# A minibinder against a bacterial polyketide cyclase

The binder covers a patch of a bacterial polyketide cyclase made of β-strands, their adjoining loops and one side of a helix. The patch offers nonpolar side chains to cover, backbone groups open to hydrogen bonding, and a scattering of charges. All structures and outcomes here are computed rather than measured, with each effect on binding judged from a model of the complex.

Target sequence: MLPQHTLSISINRPPEVVYDFAWQPEAFMKWASGLAKTLVQAKGKWIAHTPNGPVQVRFTPHNHFGILDHWVVPPTGEETYIGLRVIPNQAGSEVVFTFYRTPEMDDATFEADRETIRADLETLKGIVEGGAISPGYPEAQP

Starting binder, 63 residues: GISEEQYEELYNKLKEETGFTEDQILAVIEVYETDPDVKNATQEEIDEVVEENRRLAEKLRAQ

Co-folded model of the target and the binder:
């Protein structure tokens, strides 16, 4: 069992609004930086380019449970399950991302992955809330 | 696998019709090069994958 880590972000939009955007495979390319420039179609499948070659990404079908889970499926070897959920919080939403640290992942690699996921969640928030401010930009700070 | 001629056709058509980055183009081609069930891609398969990605590229630009 790998050590799990969870990041979440609060989004000030109803869960249905967040989900209706985020469930589409092409929407992942707009906020999930790992897929932003490499997701293509081949043989009726979604394919992402990785440093270790192409992988299939298998997306959960549209559903009413806020499930955005997906699998990374290498040409050979075991698939990786990615837990990603939209859950209600009163009038708004929480988007919850579970990720894992592998034994070969050093501290620097893990922290870079964690920061990437955090930034991606901020991008998602910005898109669905109406194109709000990008993370890390100081606004009106003369 | 695919032949060298099919490789060049896929590369050129994807570049011209989608505007994809080299990484995206190579990701498509690598599927056909690494799939153990593909011995010789047909022209129909080549045309279909180019069209799939042309439509994806349009969709991404349209938002």
């Amino acid at each position: 069992m790998l050590p799990q880590h969870t990041l979440s972000i609060s989004i000030n939009r109803p869960p249905e609004v967040v989900y209706d955007f985020a469930w589409q495979p092409e929407a992942f390319m707009k906020w999930a930086s790992g897929l932003a420039k490499t997701l293509v179609q081949a043989k009726g499948k979604w394919i992402a380019h990785t440093p270790n070659g192409p992988v299939q990404v298998r997306f959960t079908p549209h559903n009413h449970f806020g499930i955005l889970d997906h699998w990374v499926v290498p040409p050979t070897g075991e698939e990786t399950y990615i837990g990603l959920r939209v859950i209600p919080n009163q009038a708004g939403s929480e988007v919850v991302f579970t990720f894992y640290r592998t034994p070969e992942m050093d501290d620097a690699t893990f922290e870079a992955d964690r920061e990437t996921i955090r930034a991606d969640l901020e991008t998602l928030k910005g898109i669905v809330e109406g194109g709000a401010i990008s993370p890390g930009y100081p606004e009106a700070q003369p | 696998g695919i032949s060298e001629e099919q490789y060049e056709e896929l590369y050129n058509k994807l570049k011209e019709e989608t505007g994809f980055t080299e990484d995206q183009i190579l990701a498509v081609i690598e599927v056909y090069e690494t799939d153990p069930d593909v011995k010789n891609a047909t022209q129909e398969e080549i045309d279909e994958v180019v069209e799939e990605n042309r439509r994806l590229a349009e969709k991404l630009r349209a938002q």

The binder engages mainly through its second and third helices. Its F20, Q24, V28 and L56 gather around target V40, while its V31 lies against target A42, K43 and I47. Every mutation is made in the binder, and each trial is compared with the running best, which is at first the starting design.

Trial 1. E52Q removes the charge from a third-helix glutamate that rests against target Q41 and hydrogen-bonds to the backbone of target G44. The variant ranks about level with the starting design and is not kept. The glutamine only grazes target Q41 and lacks the hydrogen bond, which suggests that this bond contributes little.

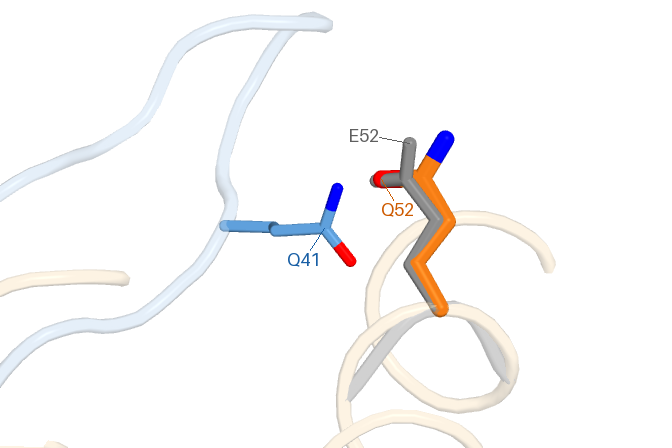
E52Q beside target Q41, with the old binder laid onto the new pose; the old side chain is gray, the new one orange and the target's residues blue. In every panel, a dashed line is a polar contact in that particular model; the text goes by what most predictions agree on, which may be fewer bonds.

Trial 2. E52L replaces the same glutamate, the partner of target Q41 and G44, with a nonpolar side chain. Predicted binding is essentially unchanged, and the running best stands. The leucine hardly reaches target Q41, and binder D35 loses its salt bridge to target K43. Since an amide and a hydrocarbon both serve, position 52 appears to be peripheral.

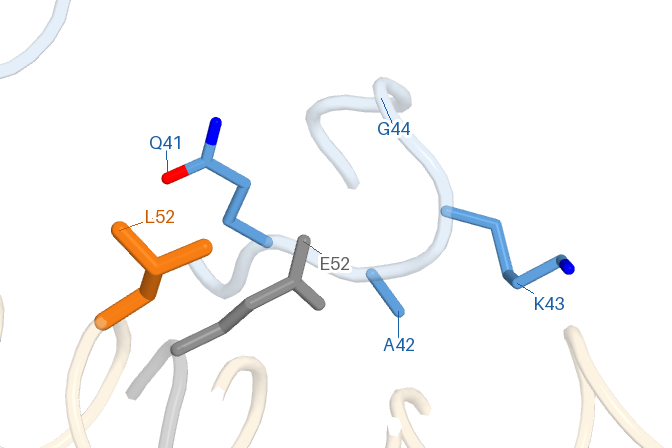
E52L with target Q41, A42, K43 and G44.

Trial 3. V49L enlarges a third-helix side chain that sits against target A42. This design is a poorer predicted binder and is set aside. The leucine still meets target A42, while binder E52 gains a hydrogen bond to the backbone of target K43 and binder L56 reaches target M29. These contacts do not explain the decline, though the larger residue may fit the space less comfortably.

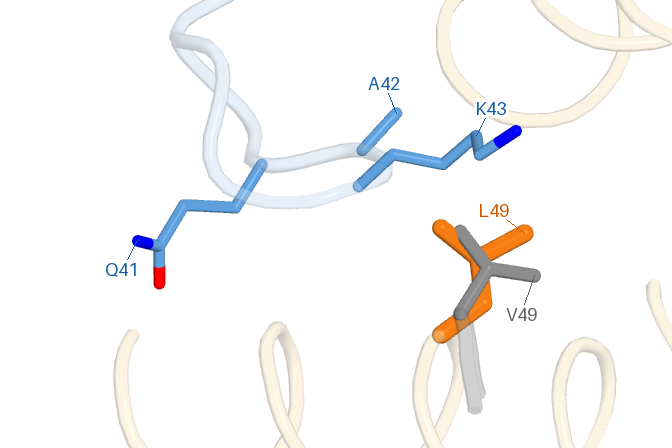
V49L with target Q41, A42 and K43.

Trial 4. D35N puts a neutral amide in place of the loop aspartate that forms a salt bridge with target K43. The variant ranks lower and is dropped. The model cannot place it reliably, so its contacts are unknown. Loss of the negative charge near the lysine is a plausible cause, although trial 2 loses the bridge itself, with the aspartate still present, at no evident cost.

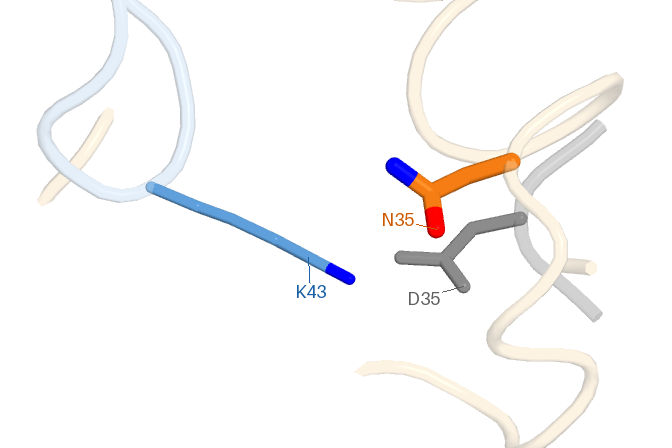
D35N beside target K43.

Trial 5. Q63H changes the binder's last residue, which leans on target K30. The prediction puts the two designs about even, so glutamine stays. The histidine finds no lasting partner on the target, and binder L56 picks up target M29. A chain end is often mobile, which may be why this side-chain contact seems dispensable.

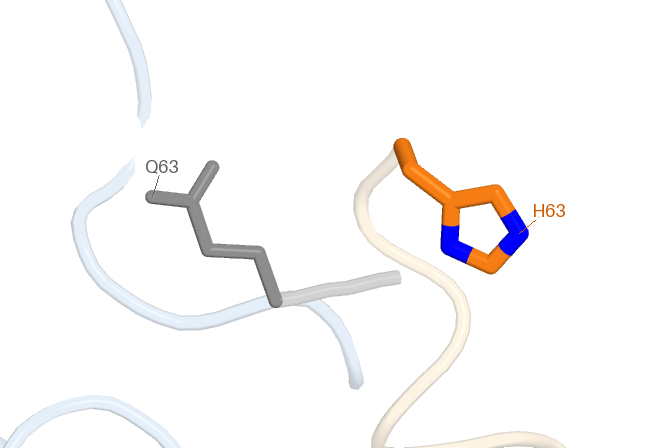
Q63H, with the old binder laid onto the new pose and no target residue near enough to draw.

Trial 6. Y32F takes the hydroxyl from a second-helix tyrosine lying against target K43. The variant is predicted to bind about as well and is not adopted. The phenylalanine makes only glancing contact with the lysine, so neither the hydroxyl nor close packing of this ring seems essential.

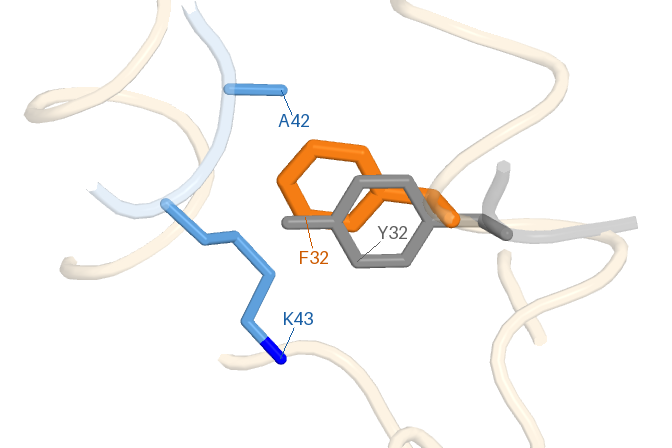
Y32F with target A42 and K43.

Trial 7. A27R puts a long, charged side chain in the second helix, where alanine lightly brushes target V40, I47 and P54. It comes out behind in the prediction, and alanine is retained. No dependable pose emerges. The alanine probably occupies a tight, largely nonpolar space, where arginine would lack both room and water for its charge.

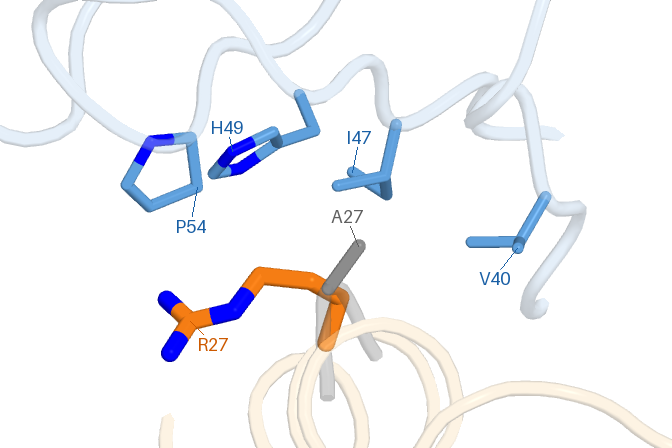
A27R among target V40, I47, H49 and P54.

Trial 8. N53L replaces a third-helix asparagine that touches target Q41 and hydrogen-bonds to its backbone. The design ranks far lower and is discarded. Its position on the target becomes uncertain. Leucine is close to asparagine in size, but its side chain cannot hydrogen-bond, so it may cover a polar backbone group while leaving that group without a partner.

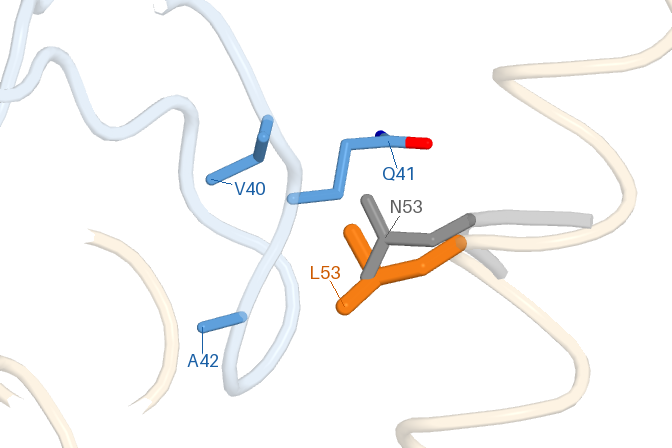
N53L with target V40, Q41 and A42, the variant laid onto the earlier design's pose.

Trial 9. N53F sets an aromatic ring where the asparagine bonds to the backbone of target Q41. The result is a much poorer predicted binder, and the running best is unchanged. Again the model settles on no trustworthy arrangement. Extra nonpolar surface apparently cannot replace the hydrogen bond, and the ring may also crowd the strand.

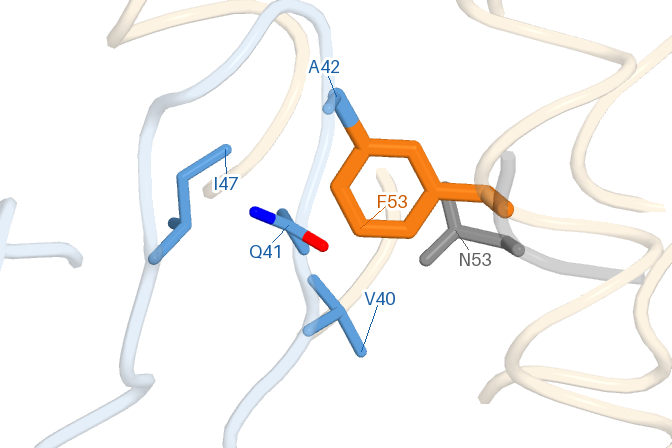
N53F with target V40, Q41, A42 and I47.

Trial 10. N53S exchanges the same partner of target Q41 for a small polar residue. The variant is predicted to bind worse, though the loss is smaller than with leucine or phenylalanine, and it is not kept. Its pose is also in doubt. Serine can form hydrogen bonds, but it is probably too short to reproduce the one the amide makes.

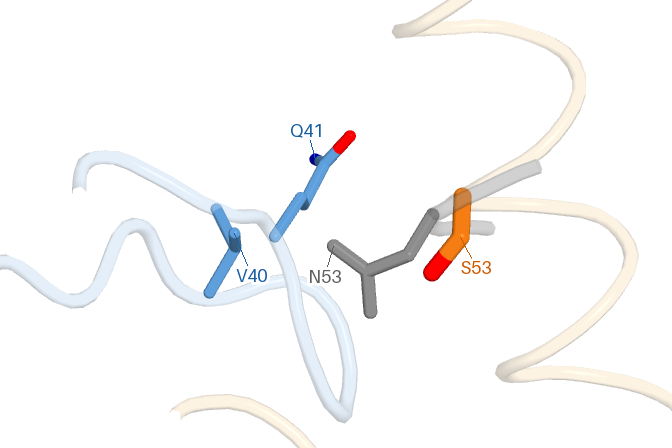
N53S beside target V40 and Q41.

Trial 11. N53T offers target Q41 a branched, hydroxyl-bearing residue in place of the asparagine. It comes out far behind in the prediction, so asparagine remains. No contacts can be assigned with confidence. Threonine shares serine's short reach, and its branching is less suited to a helix, which may account for the larger loss. Together, the substitutions at position 53 point to a need for both the length and the bonding geometry of asparagine.

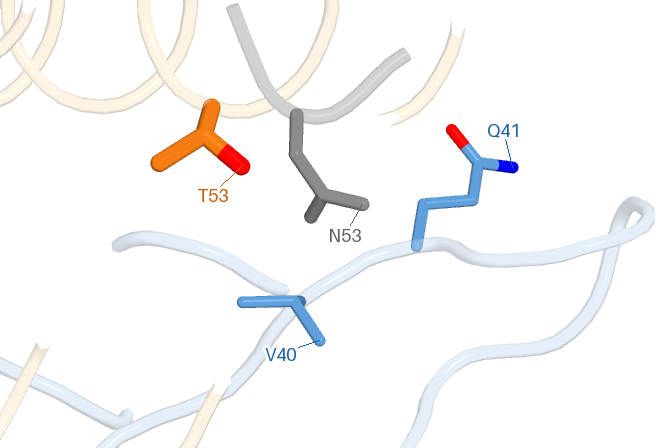
N53T beside target V40 and Q41.

Trial 12. E30D shortens a second-helix glutamate that lies against target P54. The ranking hardly moves, and the mutation is not carried forward. Aspartate keeps the same contact, suggesting that this part of the interface tolerates either length of acidic side chain.

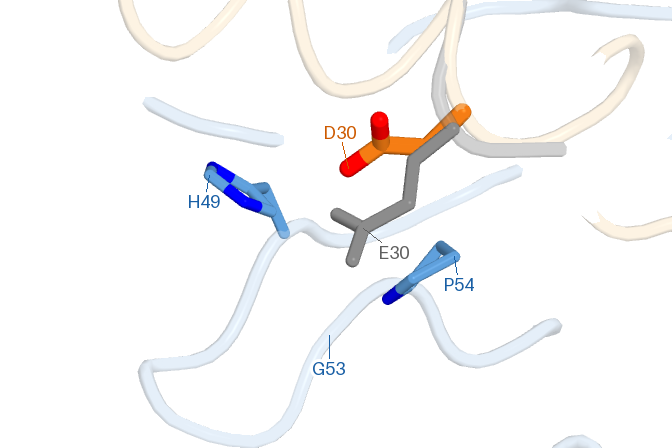
E30D with target H49, G53 and P54.

Trial 13. D35E lengthens the loop residue that pairs with target K43. The variant is a comparable predicted binder, leaving the running best in place. Glutamate preserves the salt bridge, and binder E30 gains a hydrogen bond to target H49. Set beside D35N, this suggests that charge matters more than exact length at position 35.

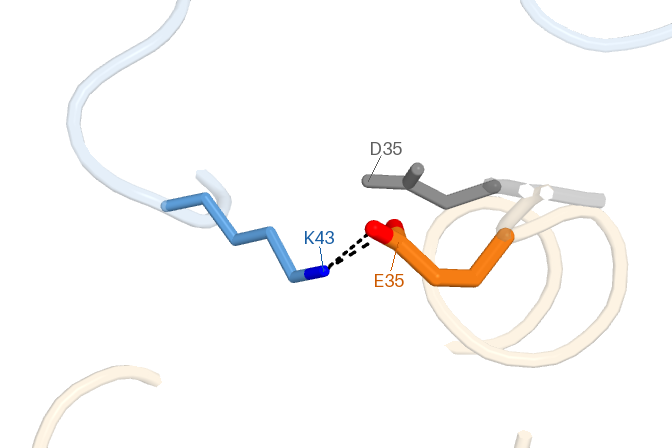
D35E beside target K43.

Trial 14. K59R swaps one basic residue for another in the third helix, where lysine forms a salt bridge with target E26. Neither design comes out clearly ahead in the prediction, and lysine stays. Arginine makes the same bridge, and its broader charged group seems to add nothing.

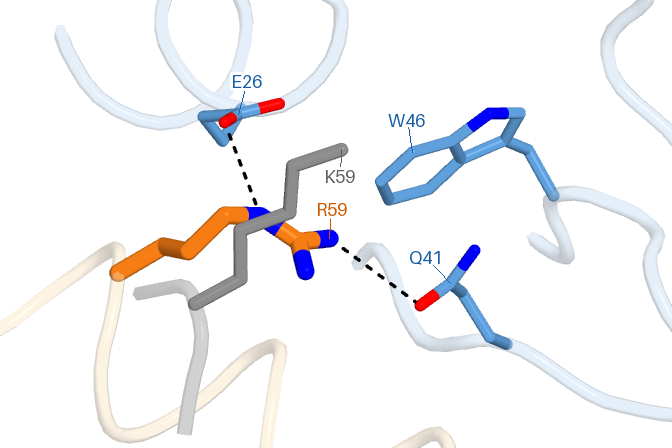
K59R with target E26, Q41 and W46.

Trial 15. D23G removes the side chain of an aspartate that rests against target H49 from early in the second helix. The variant ranks higher and becomes the running best. The glycine backbone now hydrogen-bonds to target H49, binder Q24 bonds to the backbone of target L39, and binder L56 reaches target M29. Removing the side chain probably lets the helix settle closer to the strands. The contact with target M29 is unlikely to be the whole reason, since it also appears in trials 3 and 5 without a gain.

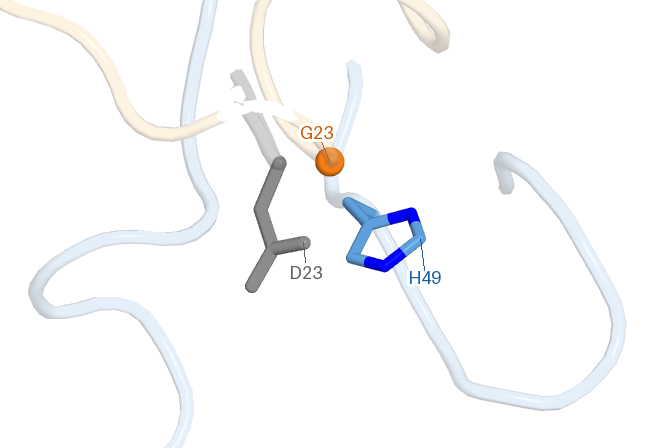
D23G beside target H49.

Trial 16. F20E, made in the design carrying D23G, puts an acid in place of the loop phenylalanine that covers target V40. This design is predicted to bind far worse and is dropped. The model gives it no reliable placement. The likely reason is that the ring shields a nonpolar spot from water, whereas a carboxylate is costly to bury against valine.

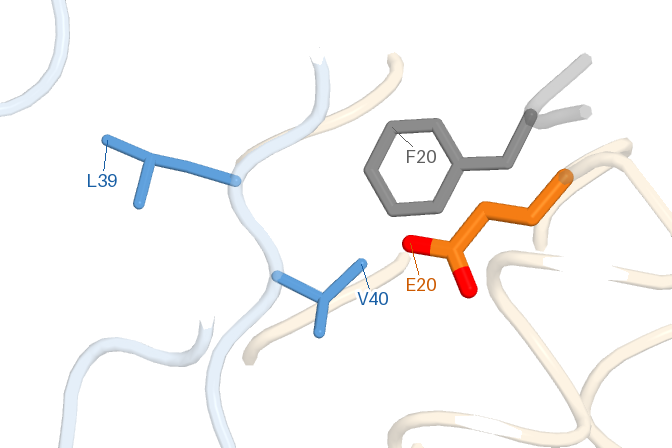
F20E with target L39 and V40.

Trial 17. L56N introduces an amide in the third helix, where the leucine of the running best touches target E26, M29, V40 and W46. The variant ranks much lower, and leucine is retained. How it would sit on the target is unclear. Because the two residues are similar in size, the loss probably reflects polarity, with asparagine poorly matched to the methionine, valine and tryptophan around it.

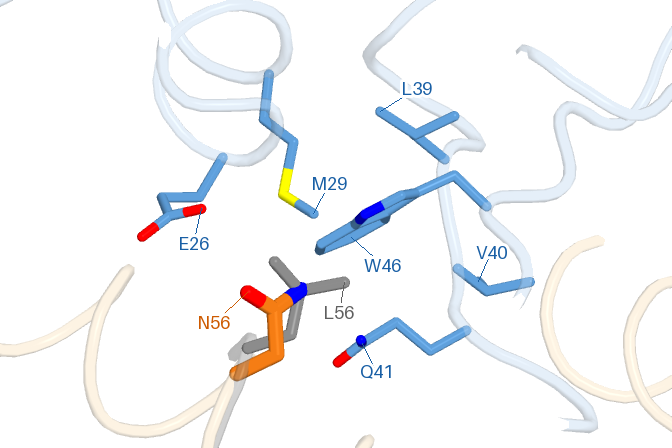
L56N among target E26, M29, L39, V40, Q41 and W46.

Trial 18. T21S removes a methyl group from a loop threonine that just skims target K37. Predicted binding stays about the same, and threonine is kept. Serine touches the lysine just as lightly, while the backbone of binder G23 loses its hydrogen bond to target H49. The benefit of D23G therefore seems not to depend on that bond alone.

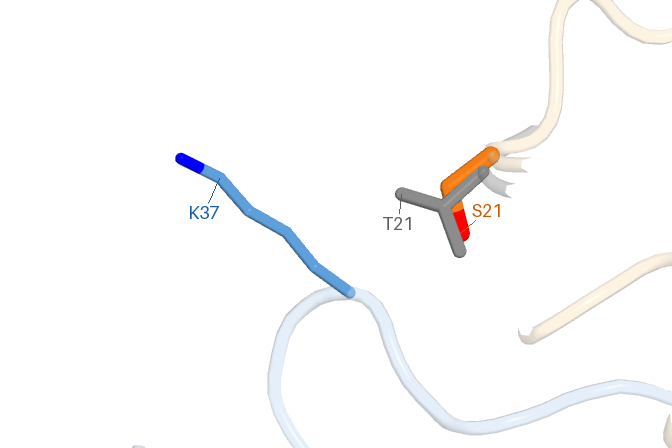
T21S beside target K37.

Trial 19. L60A trims a third-helix leucine that lies against target M29. The variant comes out ahead in the prediction and becomes the running best. Alanine still touches the methionine, and the backbone of binder A62 gains a hydrogen bond to target K30. The bond from binder G23 to target H49 disappears, as do the salt bridges from binder D35 to target K43 and from binder K59 to target E26. The smaller residue may let the end of the binder approach the target's helix, a fit that appears to outweigh those losses.

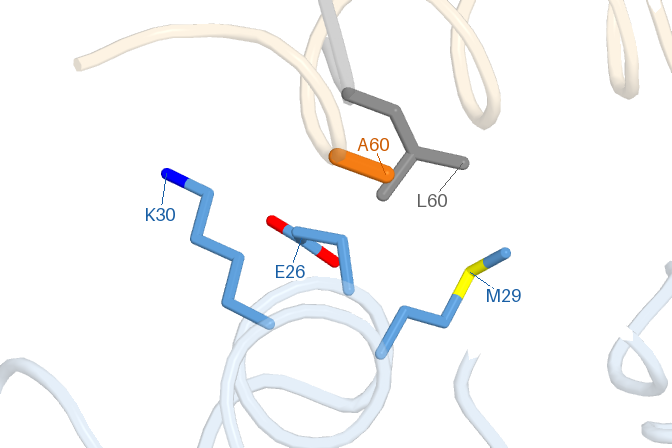
L60A with target E26, M29 and K30.

The best design overall carries D23G and L60A. It ranks far higher than the starting design, and its interface is predicted with confidence.

Final binder: GISEEQYEELYNKLKEETGFTEGQILAVIEVYETDPDVKNATQEEIDEVVEENRRLAEKARAQ

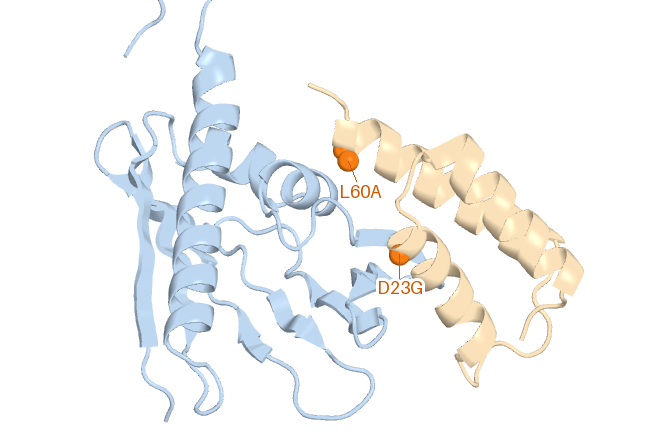
The final complex, with the target pale blue, the binder pale orange and the side chains changed from the start, at D23G and L60A, as orange spheres.

The predictions favor a binder that covers the nonpolar surface around target V40 and hydrogen-bonds to the neighboring strand backbone. The clearest supports are binder F20, a hydrophobic ring over target V40; binder L56, an aliphatic side chain against target M29, V40 and W46; and binder N53, an amide bonded to the backbone of target Q41. Binder Q24, V28 and V31 also lie in the final interface, although no trial tests them.

Around this core, the predictions favor small binder residues: glycine at 23, alanine at 27 and 60, and valine over leucine at 49. They prefer an acid at 35, even though individual salt bridges come and go, and they are indifferent to the changes tried at 21, 30, 32, 52, 59 and 63. They argue against charged or polar replacements at 20 and 56, against added bulk where the helices approach the target, and against trading the asparagine at 53 for either a hydrocarbon or a short hydroxyl-bearing side chain.